# Interface edits in a minibinder against an SMI1/KNR4 family protein

The target is an SMI1/KNR4 family protein from Planctomycetia.

Target sequence: MTKDCNALALLVRDIVGNPFRPVTFAPSWRSDTALSLAQGMYESRDFSATPILADALQDAGCDNDDVLNHCRGPGPHVRGCWVVDLVLGKE

Starting binder sequence: PNYDEFLEKYSKKFLKIIEKASKNKSEIKKAKKEIKELFIELMKERKKKYTLEMVDEWADIMIKILLNN

In silico complex, binder last:
């Protein structure tokens, strides 16, 4: 019962993030590596590389735990993922 | 508290739709349509950009996750 509710919530969270904790995405975090990863995941619809995206963002100077923990978390991650959308500038 | 209430509100709405479909497989197409409409409502509420293709993908994923339990 609550297991299904949690799975639904995780998908909604992936898409909308937390509007009550907005993230200011620094343009410097948008390295060539981060852009290539994000664009590739959108095109392939395979989001298994989100932990690698976290590494790329951290290497570029990202220290935002909400961003990094989301990418390294269990998912699901889909087209519309709030972190991937921030990287691609799809605000 | 607002974030948890927001997530719970939508999660319960999605779950209600899916519970009807899990009891009657002929209702899966109707459930998918209702889920897509609810995602569009959510995107409009959050002012988040979407395409109908993405909404279709989200609905398929949601149905797969819940009906494969």
């Amino acid at each position: 019962m609550t297991k299904d509710c949690n799975a639904l919530a995780l998908l909604v969270r992936d898409i909308v993030g937390n509007p009550f904790r907005p993230v200011t995405f620094a343009p410097s975090w948008r390295s060539d590596t981060a852009l290539s990863l994000a664009q590739g995941m959108y095109e392939s619809r395979d989001f298994s590389a989100t932990p690698i995206l976290a590494d790329a963002l951290q290497d570029a100077g990202c220290d935002n735990d909400d961003v990094l923990n989301h990418c390294r978390g269990p998912g699901p991650h889909v087209r519309g993922c709030w972190v991937v959308d921030l990287v691609l500038g799809k605000e | 508290p607002n974030y948890d209430e927001f997530l719970e509100k939508y999660s319960k709405k999605f779950l209600k739709i899916i519970e009807k479909a899990s009891k009657n497989k002929s209702e899966i197409k109707k459930a998918k349509k209702e889920i897509k409409e609810l995602f569009i409502e959510l995107m409009k509420e959050r002012k988040k950009k979407y395409t109908l293709e993405m909404v279709d993908e989200w609905a398929d994923i949601m149905i797969k996750i819940l009906l494969n339990n």

Every structure and binding outcome described here comes from computation rather than experiment.

## Met54 to Tyr

Once Met54 to Tyr is introduced, the binder is predicted to bind far more weakly than the starting design, which serves as the initial baseline. In helix 3, methionine rests against target Arg79. Tyrosine adds a hydrogen bond to that residue's backbone and reaches target Gly80, but binder Lys48 loses its packing on Gly80 and binder Glu53 its salt bridge to Arg79. The ring may crowd its neighbours.

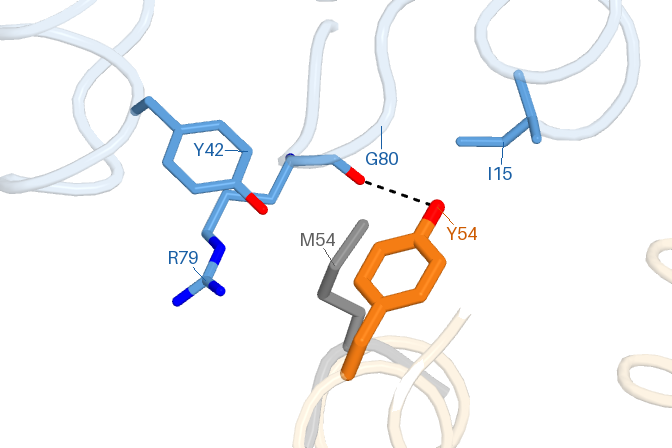
Met54 to Tyr, with the old side chain gray, the new one orange, and target Ile15, Tyr42, Arg79 and Gly80 blue. Throughout, dashed lines are the polar contacts of just the one model drawn; the text goes by what most predictions agree on, which may be fewer bonds.

## Tyr3 to Glu, Trp58 to Ala and Met62 to Tyr

The variant combining Tyr3 to Glu, Trp58 to Ala and Met62 to Tyr is modelled as a severely compromised binder. Glu3 pairs with target Arg13 but abandons the target's Gly17–Phe20 loop. Ala58 loses target Ile15 and the hydrogen bond to the Arg79 backbone, while Tyr62 keeps methionine's partners. Removing two aromatic anchors is the likely cost.

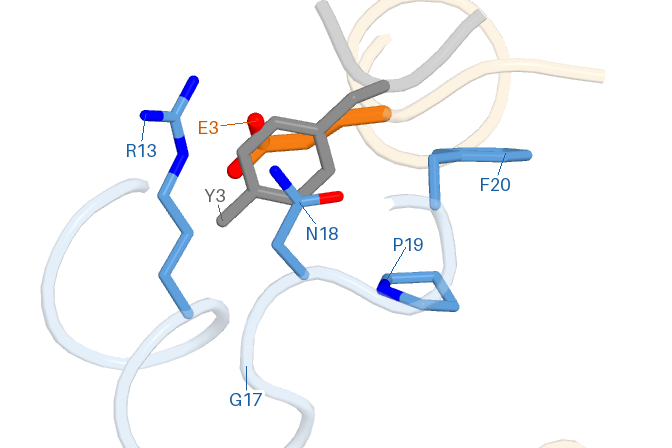
Tyr3 to Glu beside target Arg13 and Gly17 through Phe20.

## Glu53 to Trp, Glu57 to Asp and Asn69 to Lys

With Glu53 to Trp, Glu57 to Asp and Asn69 to Lys introduced, predicted affinity falls. Both glutamates form salt bridges with target Arg45 and Arg79; Asp57 preserves its pair, whereas Trp53 makes no lasting contact. Lys69 gives up a hydrogen bond to target Asp4. Either polar loss could contribute.

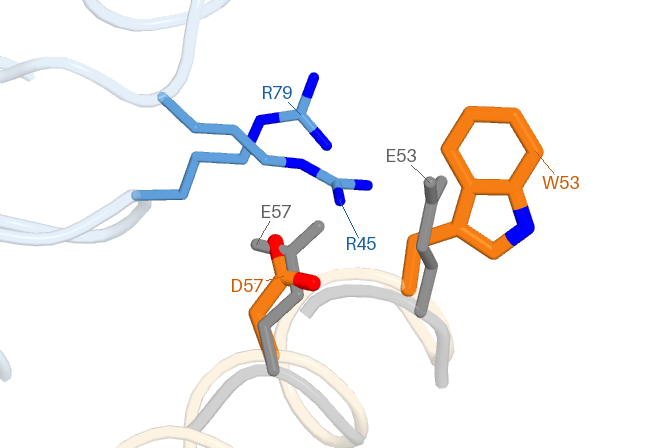
Glu57 to Asp and Glu53 to Trp beside target Arg45 and Arg79.

## Arg46 to Ala

For Arg46 to Ala, the computed change in binding is negligible. This helix 2 arginine lies against target Val16 and Pro19, and alanine retains only Val16. The long, charged side chain appears dispensable, but the edit is not adopted here.

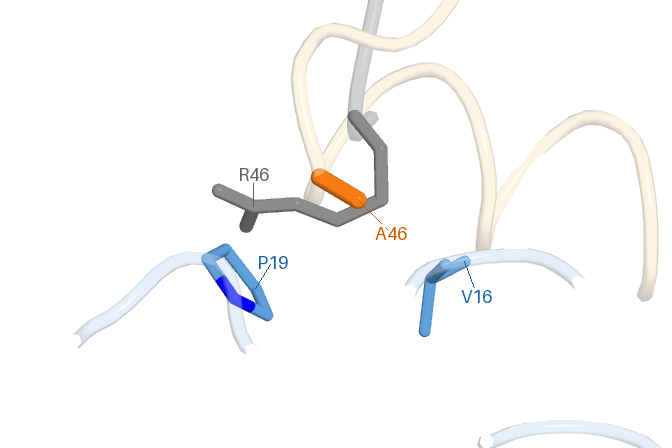
Arg46 to Ala beside target Val16 and Pro19.

## Pro1 to Gln, Asn2 to Ser and Arg46 to Ala

Once Pro1 to Gln, Asn2 to Ser and Arg46 to Ala are combined, the binder is predicted to bind more tightly. Gln1 and Ser2 only graze target Phe20, while binder Phe6 shifts from target Val16 onto Phe20. That shift also occurs with Ala46 alone, so the N-terminal edits seem to matter, although the contacts do not show how. This variant becomes the baseline.

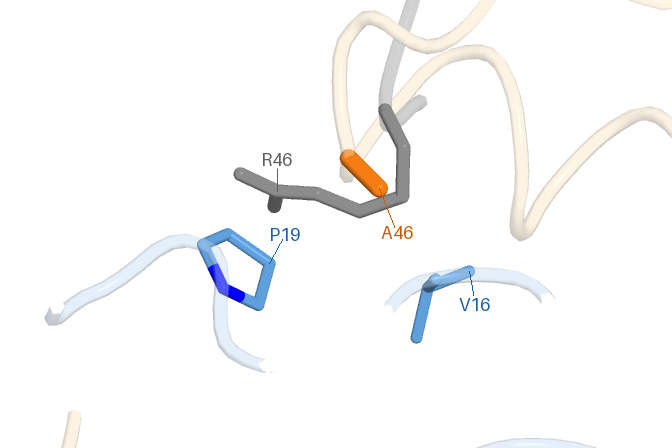
Arg46 to Ala within the combined variant, beside target Val16 and Pro19.

## Phe14 to Ser

The Phe14 to Ser variant is modelled as a compromised binder. From helix 1, phenylalanine covers target Leu8 and Val12, whereas serine reaches only Leu8. A small polar group probably shields this hydrophobic surface poorly, even though binder Phe39 and Leu42 gain contact with Leu8.

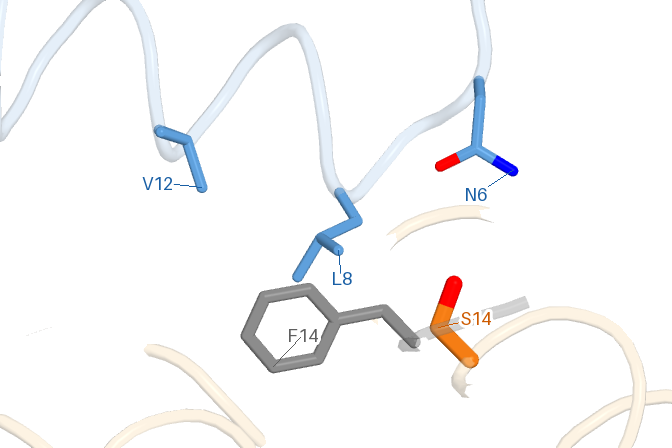
Phe14 to Ser beside target Asn6, Leu8 and Val12.

## Leu7 to Tyr, Phe39 to Met and Glu53 to Trp

With Leu7 to Tyr, Phe39 to Met and Glu53 to Trp in place, expected affinity drops. Tyr7 keeps target Val12 and adds Arg13, Val16 and a hydrogen bond to the Gly17 backbone. However, Met39 leaves target Ile15, and Trp53 again forfeits both salt bridges. These losses may outweigh the tyrosine's wider reach.

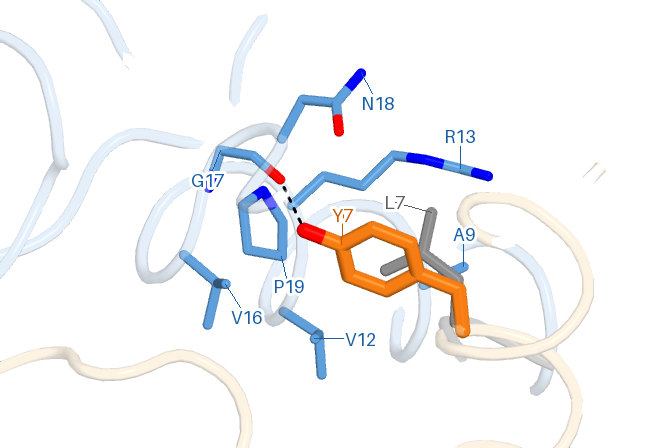
Leu7 to Tyr near target Val12, Arg13, Val16 and Gly17.

## Leu42 to Phe, Lys48 to His and Glu53 to Asp

For Leu42 to Phe, Lys48 to His and Glu53 to Asp, the computed change in binding is a large decrease. Phe42 still meets target Val12 and Val16, and Asp53 keeps both salt bridges. His48, in the loop between helices 2 and 3, loses lysine's salt bridge to target Asp85 and hydrogen bond to the Gly80 backbone, making it a plausible contributor.

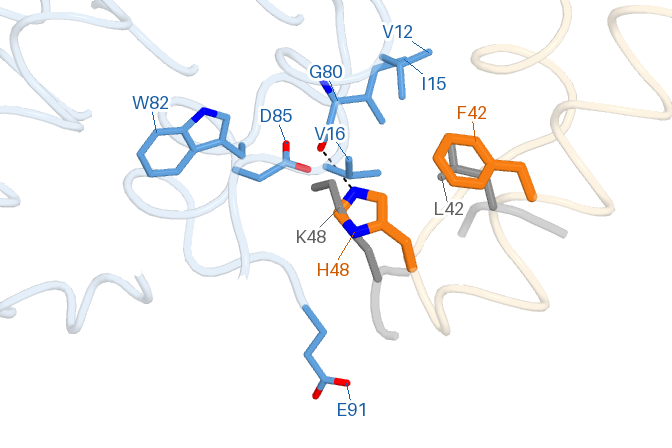
Lys48 to His and Leu42 to Phe near target Val12, Ile15, Val16, Gly80 and Asp85.

## Lys48 to His

Once Lys48 to His is introduced alone, the binder becomes a weaker predicted binder. Histidine, shorter and mostly uncharged, engages target Val16 instead of Ile15, Gly80 and Asp85. The penalty is smaller than in the preceding variant, suggesting that Phe42, Asp53 or both add to the cost there.

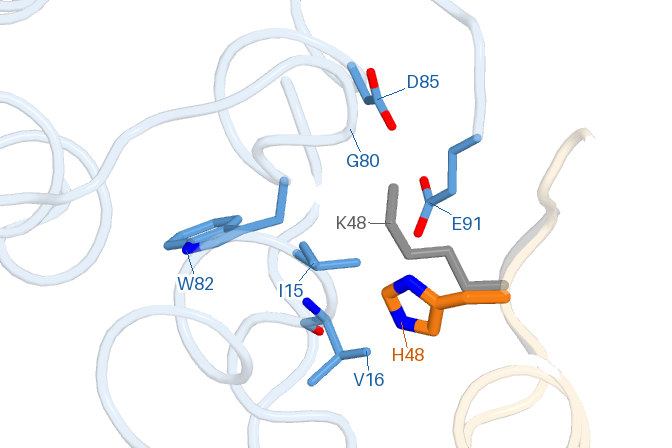
Lys48 to His near target Ile15, Val16, Gly80 and Asp85.

## Trp58 to Tyr

The Trp58 to Tyr variant behaves in the predictions as a poorer binder. Tyrosine retains target Ile15 and the hydrogen bond to the Arg79 backbone, and adds packing on Val78 and Arg79. Its own contacts therefore do not explain the decline, though binder Leu42 and Lys48 lose packing. The larger indole may fill this site better.

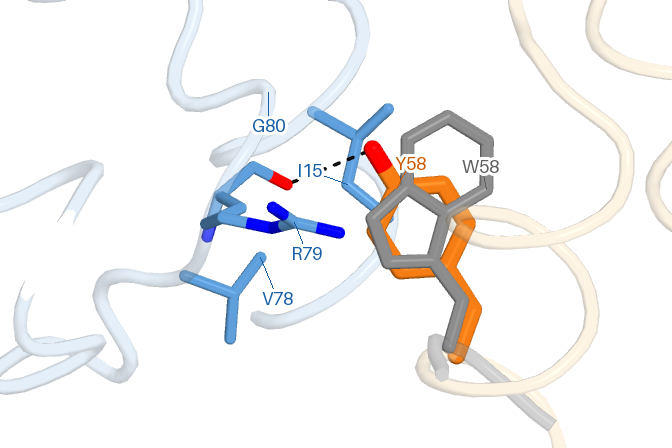
Trp58 to Tyr beside target Ile15, Val78, Arg79 and Gly80.

## Tyr3 to Phe, Glu45 to Arg and Ile61 to Phe

With Tyr3 to Phe, Glu45 to Arg and Ile61 to Phe introduced, modelled affinity falls. Phe3 still covers the target's Gly17–Phe20 loop but, lacking a hydroxyl, loses the hydrogen bond to Gly17. Binder position 45 stays off the interface, and Phe61 spreads from target Val78 to Leu11 and Pro76. The missing bond or the added bulk could be responsible.

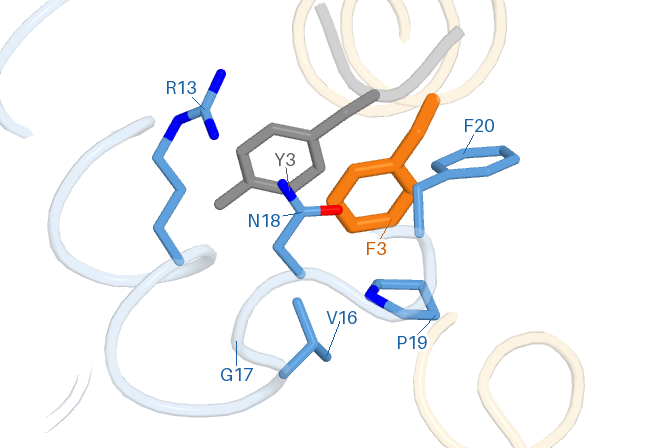
Tyr3 to Phe beside target Arg13 and Val16 through Phe20.

## Gln1 to Val, Tyr3 to Trp and Glu53 to Asp

For Gln1 to Val, Tyr3 to Trp and Glu53 to Asp, the predicted change in binding is a decrease. Val1, like glutamine, merely brushes target Phe20. Trp3 covers more of the target but lacks the Gly17 hydrogen bond, and the shorter Asp53 here loses both salt bridges. Broader packing apparently fails to replace these polar interactions.

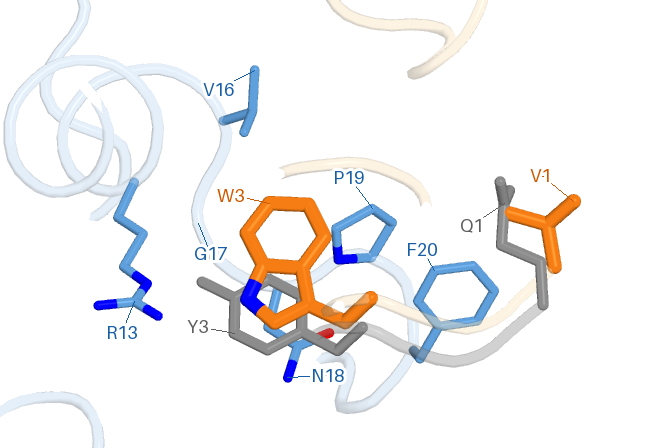
Tyr3 to Trp and Gln1 to Val beside target Arg13 and Val16 through Phe20.

## Met54 to Arg

Once Met54 to Arg is introduced, predicted binding is neither appreciably tighter nor weaker. The baseline methionine only skims target Tyr42, Arg79 and Gly80. Arginine lies against Gly80 and pairs with target Asp85, but binder Lys48 loses its hydrogen bond to Gly80. Gains and losses may cancel, and methionine stays.

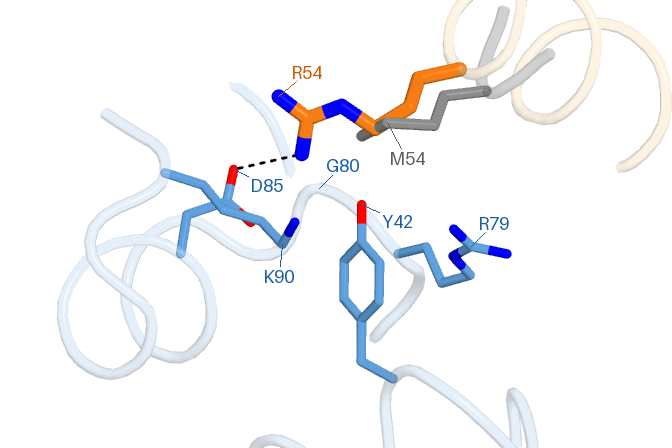
Met54 to Arg near target Tyr42, Arg79, Gly80 and Asp85.

## Ser11 to Ala

The Ser11 to Ala variant is modelled as an improved binder. Serine makes only glancing contact with target Cys5, Leu8 and Ala9, whereas alanine settles against all three. A methyl group probably suits this nonpolar patch better than a hydroxyl does, and may also stabilize helix 1. The edit joins the baseline.

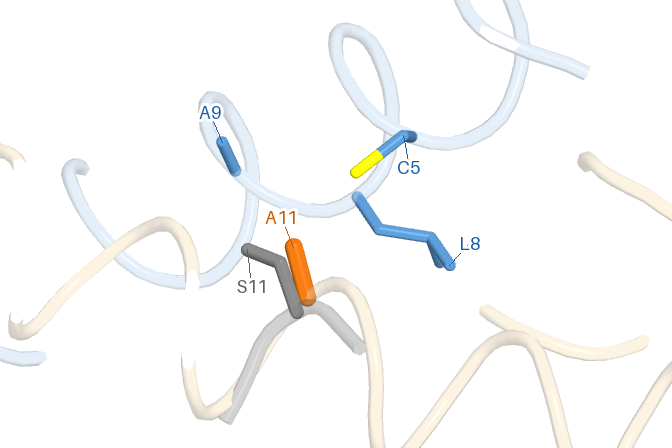
Ser11 to Ala beside target Cys5, Leu8 and Ala9.

## Lys48 to Tyr

With Lys48 to Tyr introduced, predicted affinity falls sharply. Tyrosine contacts target Val16 and Glu91 but loses the Asp85 salt bridge and the hydrogen bond to the Ile15 backbone. Together with the histidine result, this suggests that the site needs a flexible, positively charged side chain.

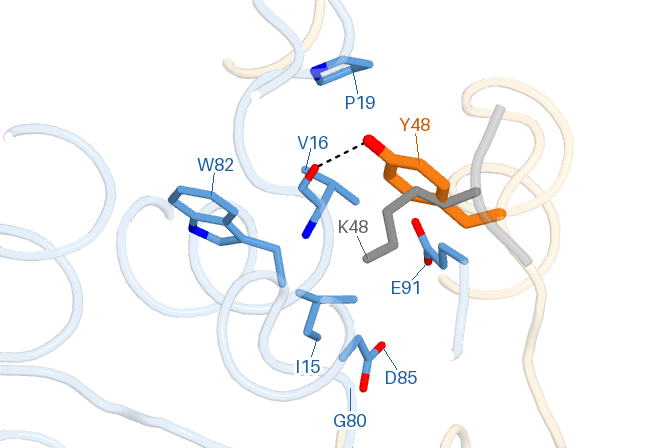
Lys48 to Tyr near target Ile15, Val16, Asp85 and Glu91.

## Gln1 to Tyr

For Gln1 to Tyr, the computed change in binding is a large decrease. Tyrosine turns a marginal contact with target Phe20 into firmer packing, while binder Leu15 loses target Cys5. These modest changes do not account for so large an effect.

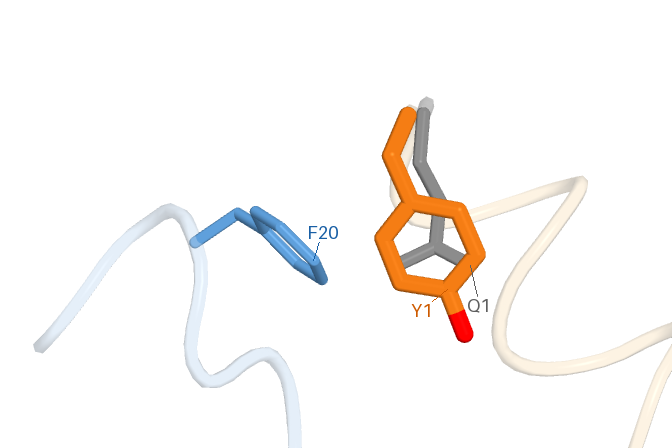
Gln1 to Tyr beside target Phe20.

## Glu57 to Gly

Once Glu57 to Gly is introduced, the binder is expected to bind more weakly. Glycine eliminates this position's salt bridges to target Arg45 and Arg79. The lost charge pairing is the likely cause, and glycine's flexibility may also loosen helix 3.

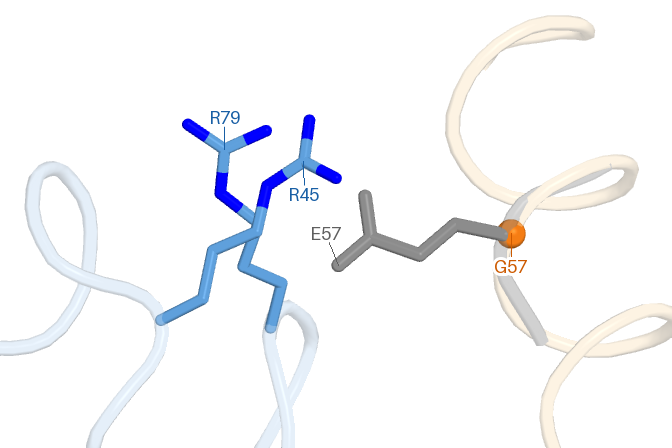
Glu57 to Gly beside target Arg45 and Arg79.

## Leu66 to Val

The Leu66 to Val variant is modelled as a greatly improved binder. Near the end of helix 3, leucine touches target Asp4 and Leu8, whereas valine touches only Leu8. Binder Leu15 now reaches Asp4, binder Met43 gains target Val16, and binder Lys48 recovers its hydrogen bond to target Gly80. The shorter side chain may let the whole binder seat better. The edit is carried forward.

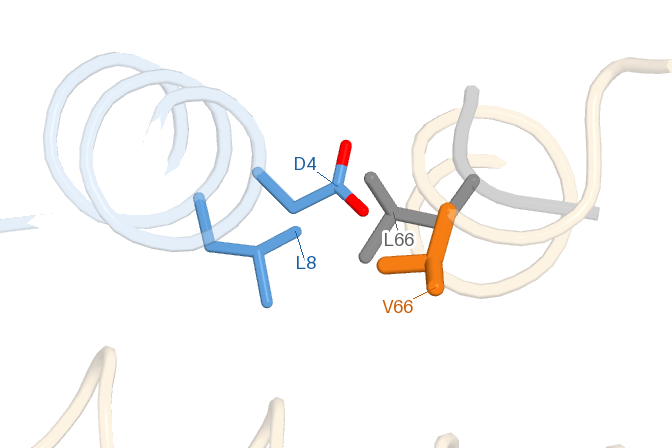
Leu66 to Val beside target Asp4 and Leu8.

## Pro1 to Gln, Asn2 to Ser, Ser11 to Ala, Arg46 to Ala and Leu66 to Val together

The best design carries these five edits and is predicted to bind far better than the starting design, with a confidently modelled interface.

Final binder sequence: QSYDEFLEKYAKKFLKIIEKASKNKSEIKKAKKEIKELFIELMKEAKKKYTLEMVDEWADIMIKIVLNN

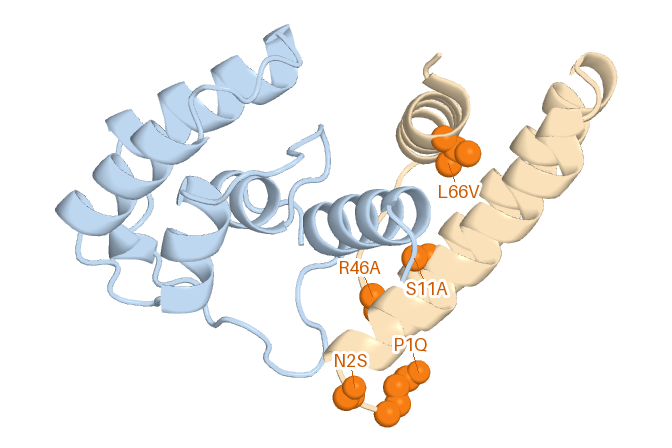
The final complex, with the target pale blue, the binder pale orange and the side chains that differ from the start as orange spheres.

The predictions favor hydrophobic coverage of target Leu8, Leu11, Val12, Ile15 and Val16, including the large rings of binder Phe14 and Trp58. Compact nonpolar residues are preferred at binder positions 11 and 66, and alanine suffices at 46. Around this core, the favored designs keep binder Tyr3 hydrogen-bonded to the target's Gly17–Phe20 loop, binder Lys48 paired with target Asp85, and binder Glu57 paired with target Arg45 and Arg79. Support for Tyr3, as for binder Glu53, comes only from combined edits.

The predictions disfavor rings at binder position 48, tyrosine at 1, 54 or 58, serine at 14 and glycine at 57. Extra contacts from a bulkier side chain are a poor guide to predicted affinity here; the favored approach preserves the aromatic anchors and charge pairs and refines the fit around them with small side chains.